The starting design is a nanobody (VHH) of 113 residues, directed at a GOLD domain-containing protein from Rhabditomorpha. The target sequence may represent a single domain of that protein.

Target: MNKSIEGHSLTKTATAGKLVWSYTTSGDVDFEIVRRDAGKEMAIWPKITVTSLKLPEYGNKMVTPGEYILKFTNPTNTWFPAKVNCAAEVFNV

Starting design: DVQLVESGGGLVQPGGSLRLSCAASESNFPLDAMAWYRQGPGEQRELVAVITADGRTDYADSVKGRFTISRDNAKNMVYLLMSNLRPEDTAVYYCNRLLRGPWGQGTQVTVSS

Modelled complex:
């Protein structure tokens, strides 16, 4: 049985520039970033499972202006939700 | 709550150097990504540099190669070493968590010929 658990998300409205993010988790999470435009979502960072070792994760990507959603969901085989602490900002160009 | 105190600003000639310091009062500091921001006259606050808890860094293109962010987690300190300063670096500099939070007073850097 696949267990779908509501994730945590952070929405960031970006200008053109370098989107940077950092997060910590208390356990394994699926992480992805999508751009939302007129109700449609397009992946800009593919969903990956992060296996937490209590080290922060960090990434960046050049983006165009728009609305971006950092999504954290429980992996299919996880019994307990992980706690996530995350932040994102944009370096302007 | 966390209090962040910026210091080390001042008046410096173009081409000069300054080291800014940020003292954090809370024990959770070693787990947070930290950042320096700046706000010039009549401008919006902009992100300048980021450092993760484990020491990975990133910079605005306008300061890359001239500024170095660092941290000392044992002392709850973040630093910004600014070299080869230009008049356009004139701003109030703020440190903060990348996550966000209340702003401190900032520290004024003025680069004037």
């Amino acid at each position: 049985m696949n267990k779908s658990i509501e994730g945590h998300s952070l929405t960031k409205t970006a200008t053109a520039g370098k989107l940077v993010w950092s997060y910590t988790t208390s356990g394994d999470v699926d992480f992805e970033i999508v751009r939302r435009d007129a109700g449609k979502e397009m992946a800009i960072w593919p969903k990956i499972t992060v296996t937490s070792l209590k080290l922060p994760e960090y990434g960046n990507k050049m983006v165009t202006p728009g609305e971006y959603i950092l999504k954290f969901t429980n992996p299919t085989n996880t019994w307990f939700p992980a706690k996530v602490n995350c932040a994102a900002e944009v370096f302007n160009v | 709550d966390v209090q962040l105190v910026e210091s080390g600003g001042g008046l410096v000639q173009p081409g000069g150097s300054l080291r800014l310091s940020c003292a954090a009062s809370e024990s959770n500091f070693p787990l947070d990504a930290m950042a320096w921001y700046r706000q010039g006259p009549g401008e919006q606050r902009e992100l300048v540099a980021v450092i993760t808890a484990d020491g990975r860094t990133d910079y605005a293109d306008s300061v890359k190669g001239r500024f170095t962010i660092s941290r000392d987690n044992a002392k709850n300190m973040v630093y910004l070493l600014m070299s080869n300063l230009r008049p356009e670096d004139t701003a109030v500099y703020y440190c903060n968590r990348l996550l966000r939070g209340p702003w401190g007073q900032g520290t004024q850097v003025t680069v004037s010929s």

All structures here are predicted, and each binding outcome is computed from their interfaces rather than measured. Residues are numbered sequentially along each chain, not by an antibody scheme.

The nanobody lies across the target's strands, using its framework as well as its loops. In the framework, Y37 hydrogen-bonds to target E89, L47 rests on E89 and F91, and A60 also meets F91. In CDR2, V50 contacts target F91 and T52 contacts target Y58, while D58 forms a salt bridge with K18, hydrogen-bonds to Y58 and lies against F91. In CDR3, L98 and L99 both reach target A87, and L98 also meets E89. All mutations are in the binder, and each trial is built on and compared with the running best, initially this design.

## Trial 1: T52G and L98V

The T52G/L98V variant shows greatly reduced predicted binding and cannot be placed reliably on the target. Glycine removes the side chain that met target Y58, and valine shortens the one that reached A87 and E89. Either loss of surface could be responsible.

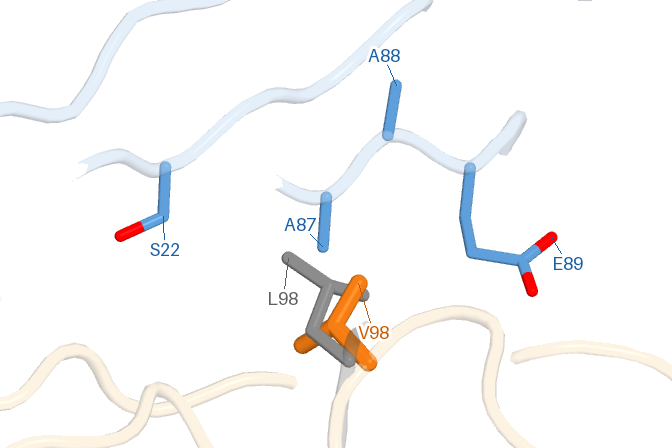
L98V near target A87 and E89, with the variant laid onto the earlier pose (old side chain gray, new one orange, target residues blue). The close-ups each come from a single predicted structure, whose polar contacts are dashed; some don't hold up in repeat predictions, and the text doesn't count them.

## Trial 2: L98Y and L99F

With L98Y and L99F, predicted engagement of the target wanes sharply, leaving no dependable binding mode. Both leucines lay against target A87. Two adjacent, rigid rings may be hard to fit there, although neither is tested alone.

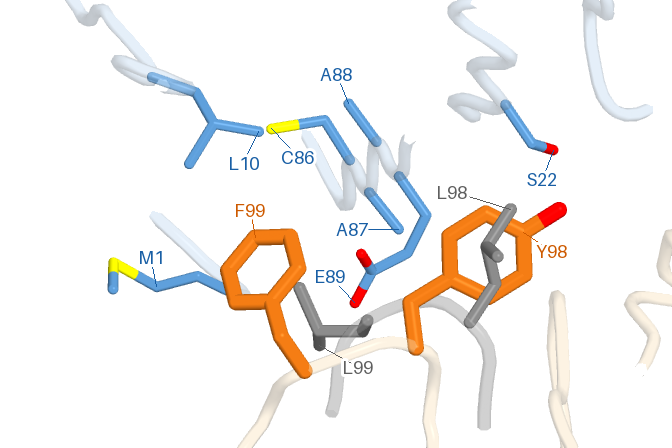
L98Y and L99F beside target C86, A87, A88 and E89.

## Trial 3: A33V, T52V and Y59A

For A33V, T52V and Y59A together, the predicted call is enhanced binding. In CDR1, V33 extends alanine's faint contact with target S22 to P56 and Y58. V52 keeps threonine's contact with target Y58 while exchanging a hydroxyl for a methyl, which may suit the aromatic ring. A59 still grazes target F91 but no longer K18. These small shifts single out no one mutation, and all three enter the running best.

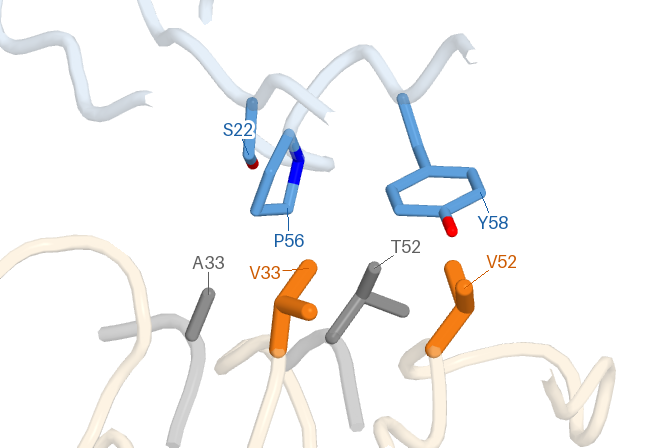
T52V and A33V with target S22, P56 and Y58.

## Trial 4: L31I, V33P and D58G

When L31I, V33P and D58G are introduced, the computed verdict is severe impairment, with no trustworthy pose. Glycine cannot keep the salt bridge to target K18 or the side-chain contact with F91. Proline could also distort CDR1, close to where L31 met target L55, so the cause is unresolved.

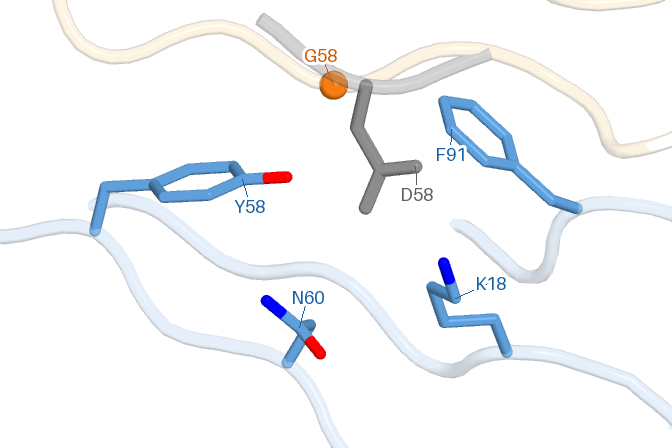
D58G with target K18, Y58, N60 and F91.

## Trial 5: D58N and R100D

The D58N/R100D variant shows much weaker predicted binding, and its placement is uncertain. Asparagine preserves aspartate's shape but not the charge that paired with target K18. R100D reverses the charge of a CDR3 residue that touched target N2. Either electrostatic change may matter.

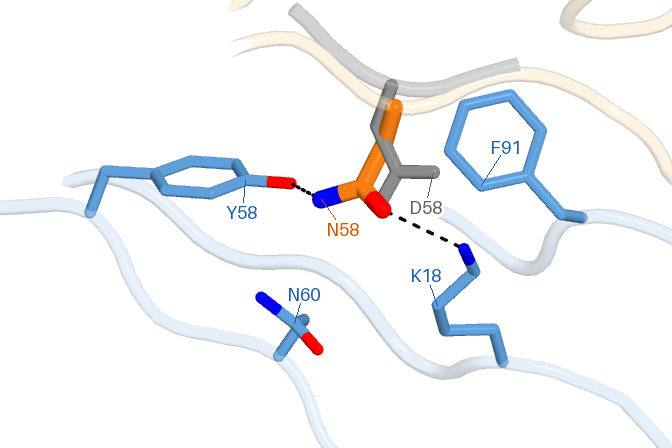
D58N with target K18, Y58, N60 and F91.

## Trial 6: V50G and A59P

With V50G and A59P, modelled engagement falls steeply and no credible pose emerges. In the running best, V50 touches both target Y58 and F91, so glycine probably leaves a gap beside these rings. Proline at 59, a position that only skimmed F91, may strain the backbone next to binder D58.

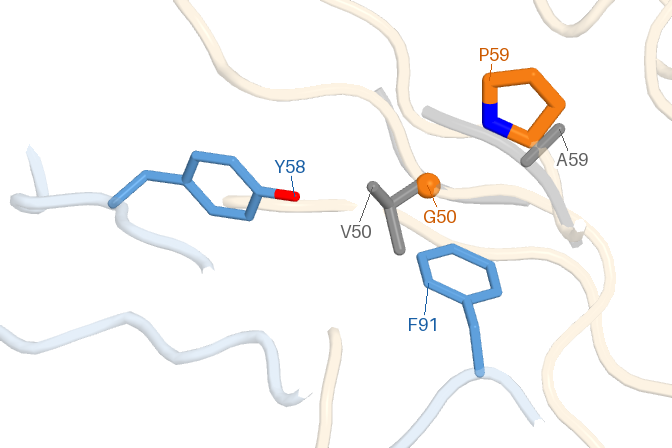
V50G and A59P near target Y58 and F91, with the variant laid onto the earlier pose.

## Trial 7: V52L and L98W

For V52L and L98W, the prediction is essentially no effect on binding. L52 stays against target Y58. Whereas L98 contacted E89, the broad tryptophan ring also covers target V20, W21, S22 and A87. Meanwhile, binder V50 loses target Y58 and binder D58 packs less against K18, which may offset the added surface. Neither mutation is kept.

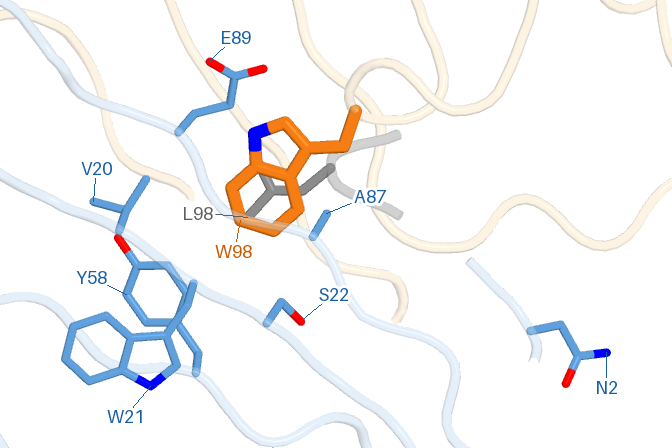
L98W with target V20, W21, S22, A87 and E89.

## Trial 8: V33F and D58G

Introducing V33F and D58G brings a large predicted impairment, without a reliable pose. The carboxylate that paired with target K18 is again missing, a plausible cause shared with trial 4. Phenylalanine may also crowd target S22, P56 and Y58, which valine only brushed.

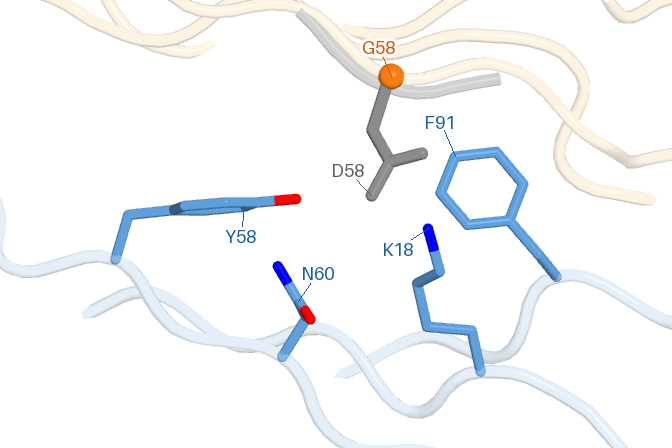
D58G near target K18, Y58, N60 and F91, with the variant laid onto the earlier pose.

## Trial 9: L31W and D58W

The L31W/D58W variant shows far poorer predicted binding and finds no well-defined position. Tryptophan at 58 could in principle cover target F91, but cannot form a salt bridge with K18. The other tryptophan adds bulk where L31 met target L55, and its share of the loss is unknown.

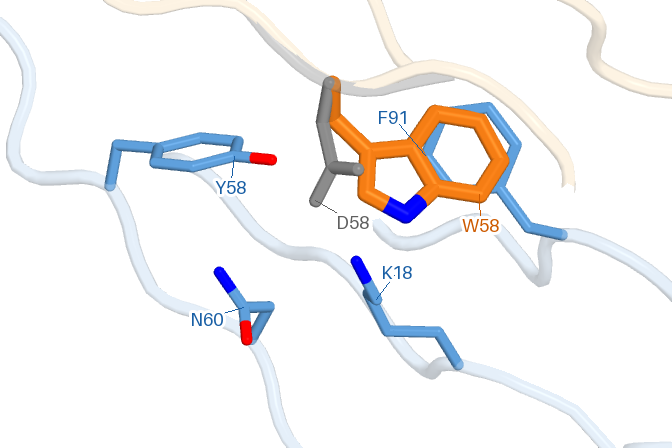
D58W near target K18, Y58, N60 and F91, with the variant laid onto the earlier pose.

## Trial 10: V52S and R100A

With V52S and R100A, predicted engagement persists about unchanged. Serine still reaches target Y58, suggesting that position 52 need not be hydrophobic. A100 meets target M1, whereas arginine met N2. New contacts from binder V33 to target S22, A53 to L55 and R56 to Y58 bring no net benefit, and the running best stands.

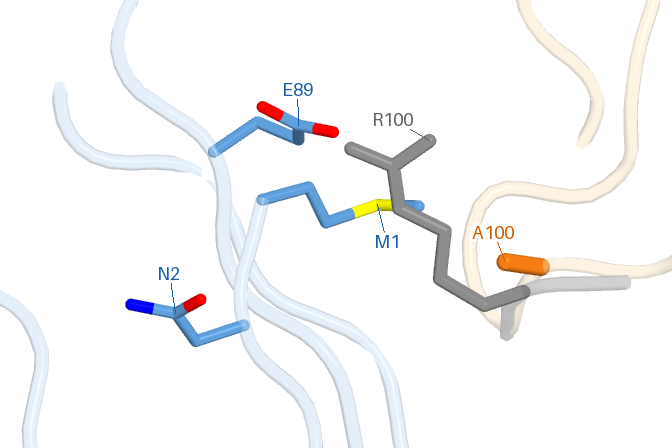
R100A with target M1, N2 and E89.

## Trial 11: V33I and L99M

For V33I and L99M, the predicted call is little or no change. The longer I33 settles against target P56 and Y58, which valine only grazed. Flexible M99 reaches target Y23 and N85 in place of leucine's contact with C86. Both positions appear to tolerate these nonpolar exchanges, but neither mutation is retained.

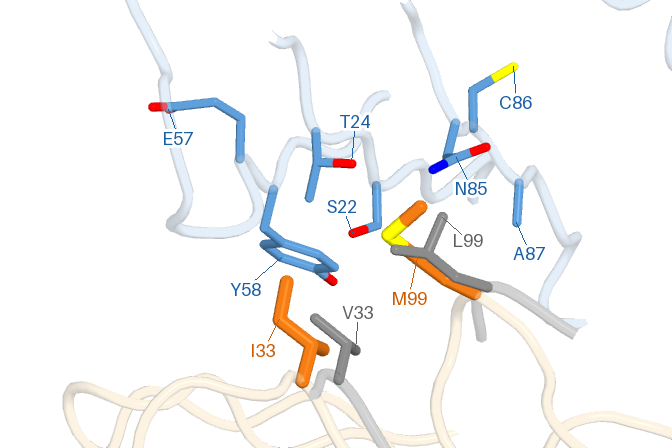
L99M and V33I with target S22, Y58, N85, C86 and A87.

## Trial 12: V50W and D58S

When V50W and D58S are introduced, the computed verdict is strong impairment, and the complex has no settled arrangement. Tryptophan may be too large for valine's place against target Y58 and F91, while the short, neutral serine gives up the charge pairing with K18.

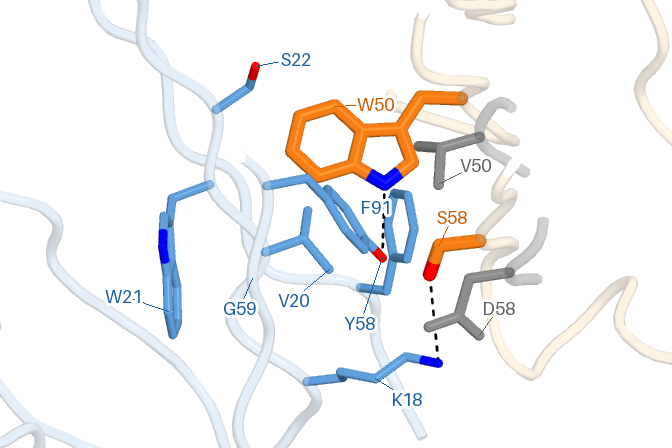
V50W and D58S with target K18, V20, Y58 and F91.

## Trial 13: V50F and D58L

The V50F/D58L variant shows a large drop in predicted binding, with no convincing pose. Both mutations offer more hydrophobic surface to the region around target F91. However, phenylalanine may overfill valine's space, and leucine leaves target K18 without its acidic partner.

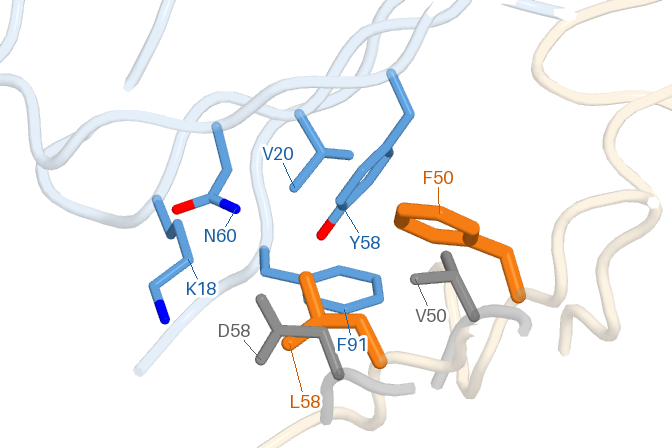
D58L and V50F with target K18, Y58, N60 and F91.

## Trial 14: D54R and L99G

With D54R and L99G, predicted engagement intensifies greatly. D54 had no persistent contact, whereas R54 lies against target L55, probably through its long aliphatic stem. G99 gives up leucine's contact with target C86 and forms a backbone hydrogen bond to E89, perhaps because glycine lets CDR3 bend or approach more closely.

Elsewhere, binder R56 and D58 come to rest on target Y58. D58 also gains a hydrogen bond to N60 and keeps its K18 salt bridge, despite packing less against that lysine. The two mutations cannot be credited separately, and both join the running best.

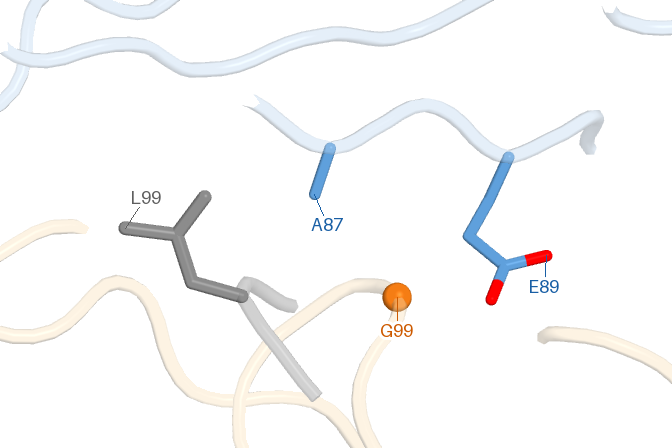
L99G with target A87 and E89, with the old binder laid onto the new pose.

## Trial 15: V50T, R54Y and D58L

For V50T, R54Y and D58L, the prediction is reduced binding. T50 keeps target F91 and hydrogen-bonds to Y58, and Y54 preserves the contact with target L55. L58 still touches target Y58, N60 and F91, but the salt bridge and both of aspartate's hydrogen bonds disappear. Binder R56 also leaves target Y58. The lost polar network is the likeliest explanation, and the mutations are dropped.

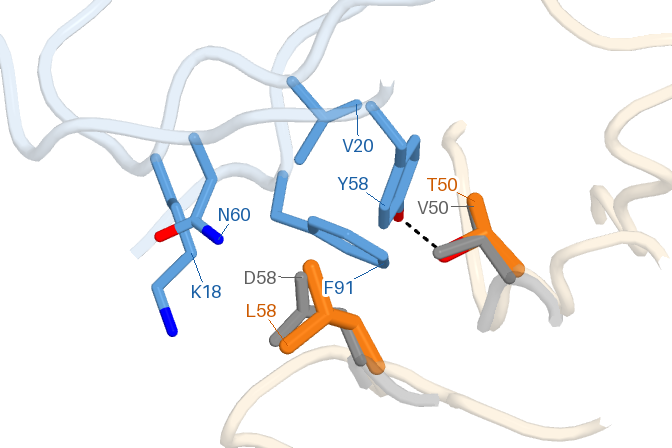
D58L and V50T with target K18, Y58, N60 and F91.

## Trial 16: A53P and R100A

Introducing A53P and R100A yields a predicted improvement. Alanine at 53 only skimmed target L55, whereas the proline ring nestles against L55 and P56 and may stiffen CDR2. Binder V33 also gains firmer contact with P56. A100 has no lasting contact, but arginine had only brushed target N85. The contacts point toward proline, though it is not tested alone. Both mutations are carried forward.

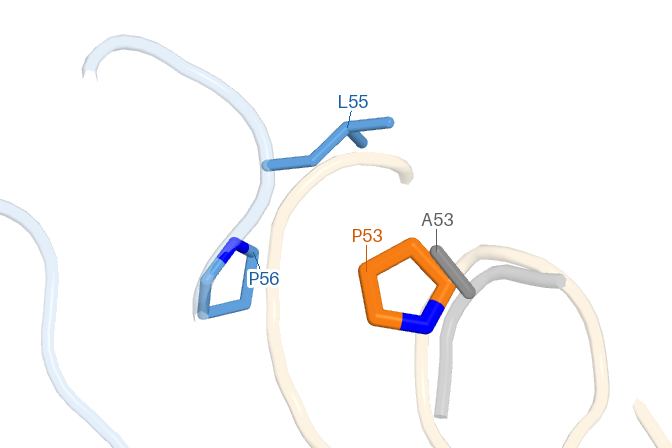
A53P with target L55 and P56.

## Trial 17: V50L and P53L

The V50L/P53L variant shows reduced predicted binding. L50 adds target V20 to valine's contacts with Y58 and F91, but L53 loses P56 and only grazes L55. Binder V33 also loses target P56, and D58 loses its hydrogen bond and packing with target Y58. The larger side chains may displace CDR2 from its close fit. Neither is kept.

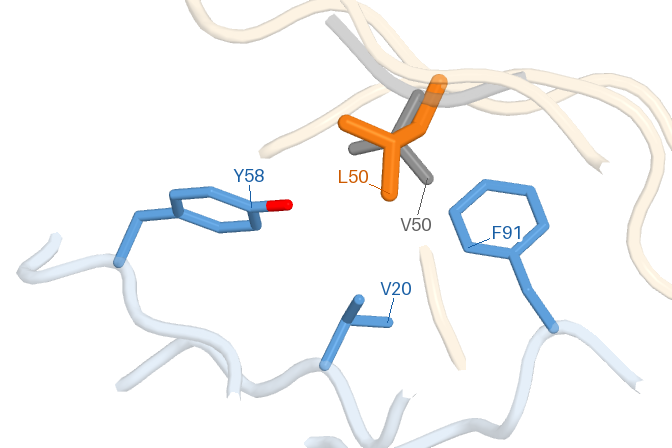
V50L with target V20, Y58 and F91.

## Trial 18: D32R and A59Y

With D32R and A59Y, modelled engagement stays much the same. Position 32 makes no steady contact with either charge, and the restored Y59 brushes target K18 and F91 just as alanine does. Binder V33 loses its contact with target S22. Both mutated positions appear peripheral, and the running best is unchanged.

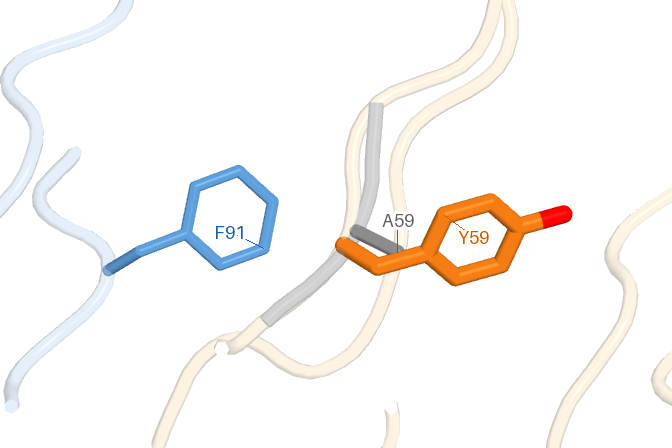
A59Y beside target F91.

## Trial 19: P53R and D58N

For P53R and D58N, the predicted call is much weaker binding. R53 loses proline's contacts with target L55 and P56. N58 stays against target F91 and hydrogen-bonds to K18, but lacks the salt bridge and the bonds to Y58 and N60.

Binder V33, R54 and R56 also lose target P56, L55 and Y58, respectively. New contacts from binder V33 to target Y58, E46 to N92 and L98 to W21 do not compensate. The binder appears to shift away from the target's L55–P56 loop, and neither mutation is kept.

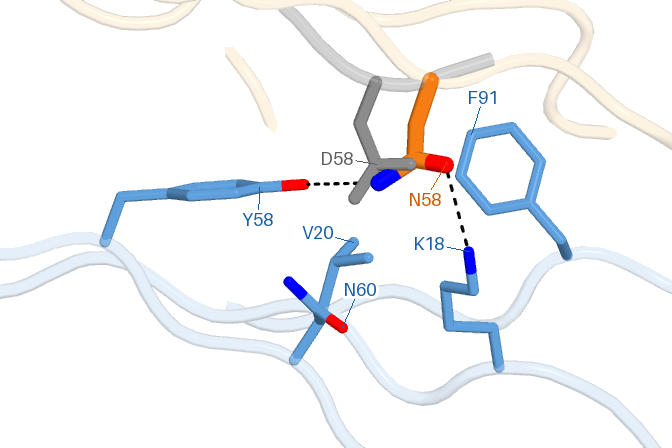
D58N with target K18, Y58, N60 and F91.

## The overall best design

The best design comes from trial 16 and carries A33V, T52V, A53P, D54R, Y59A, L99G and R100A. Its interface is modelled with confidence, and its predicted binding is far better than that of the starting design.

Final design: DVQLVESGGGLVQPGGSLRLSCAASESNFPLDVMAWYRQGPGEQRELVAVIVPRGRTDAADSVKGRFTISRDNAKNMVYLLMSNLRPEDTAVYYCNRLGAGPWGQGTQVTVSS

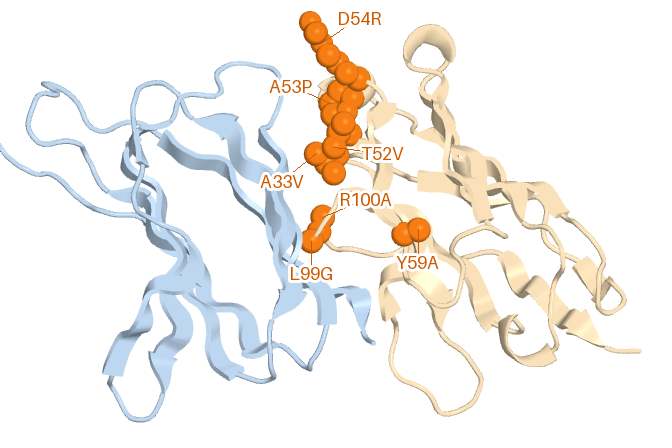
The whole final complex, with the target in pale blue, the binder in pale orange and side chains that differ from the start as orange spheres.

## What the predictions favor

The predictions favor a compact nonpolar side chain and an acidic one beside target Y58 and F91. Binder V50 touches both rings, while D58 pairs with K18 and hydrogen-bonds to Y58 and N60. Every variant that replaces either residue has weaker predicted binding, although each also carries another mutation. Binder V52 and R56 add contact with target Y58, and position 52 also tolerates leucine or serine.

At the target's L55–P56 loop, the favored design places P53 against both residues, R54 along L55 and V33 against P56 and S22. Target E89 takes hydrogen bonds from binder Y37 and the backbone of G99, with L98 covering E89 and V20. Framework L47 and A60 provide nonpolar contact with target F91, but neither they nor Y37 are varied. Binder K64 sits near the like-charged target K18, an untested possible drawback.

The predictions argue against removing the charge at binder position 58, against glycine or bulky residues at 50, and against long side chains in place of P53. Added surface alone is not enough: the variants with tryptophan at 98 or methionine at 99 reach new target residues without improving predicted binding.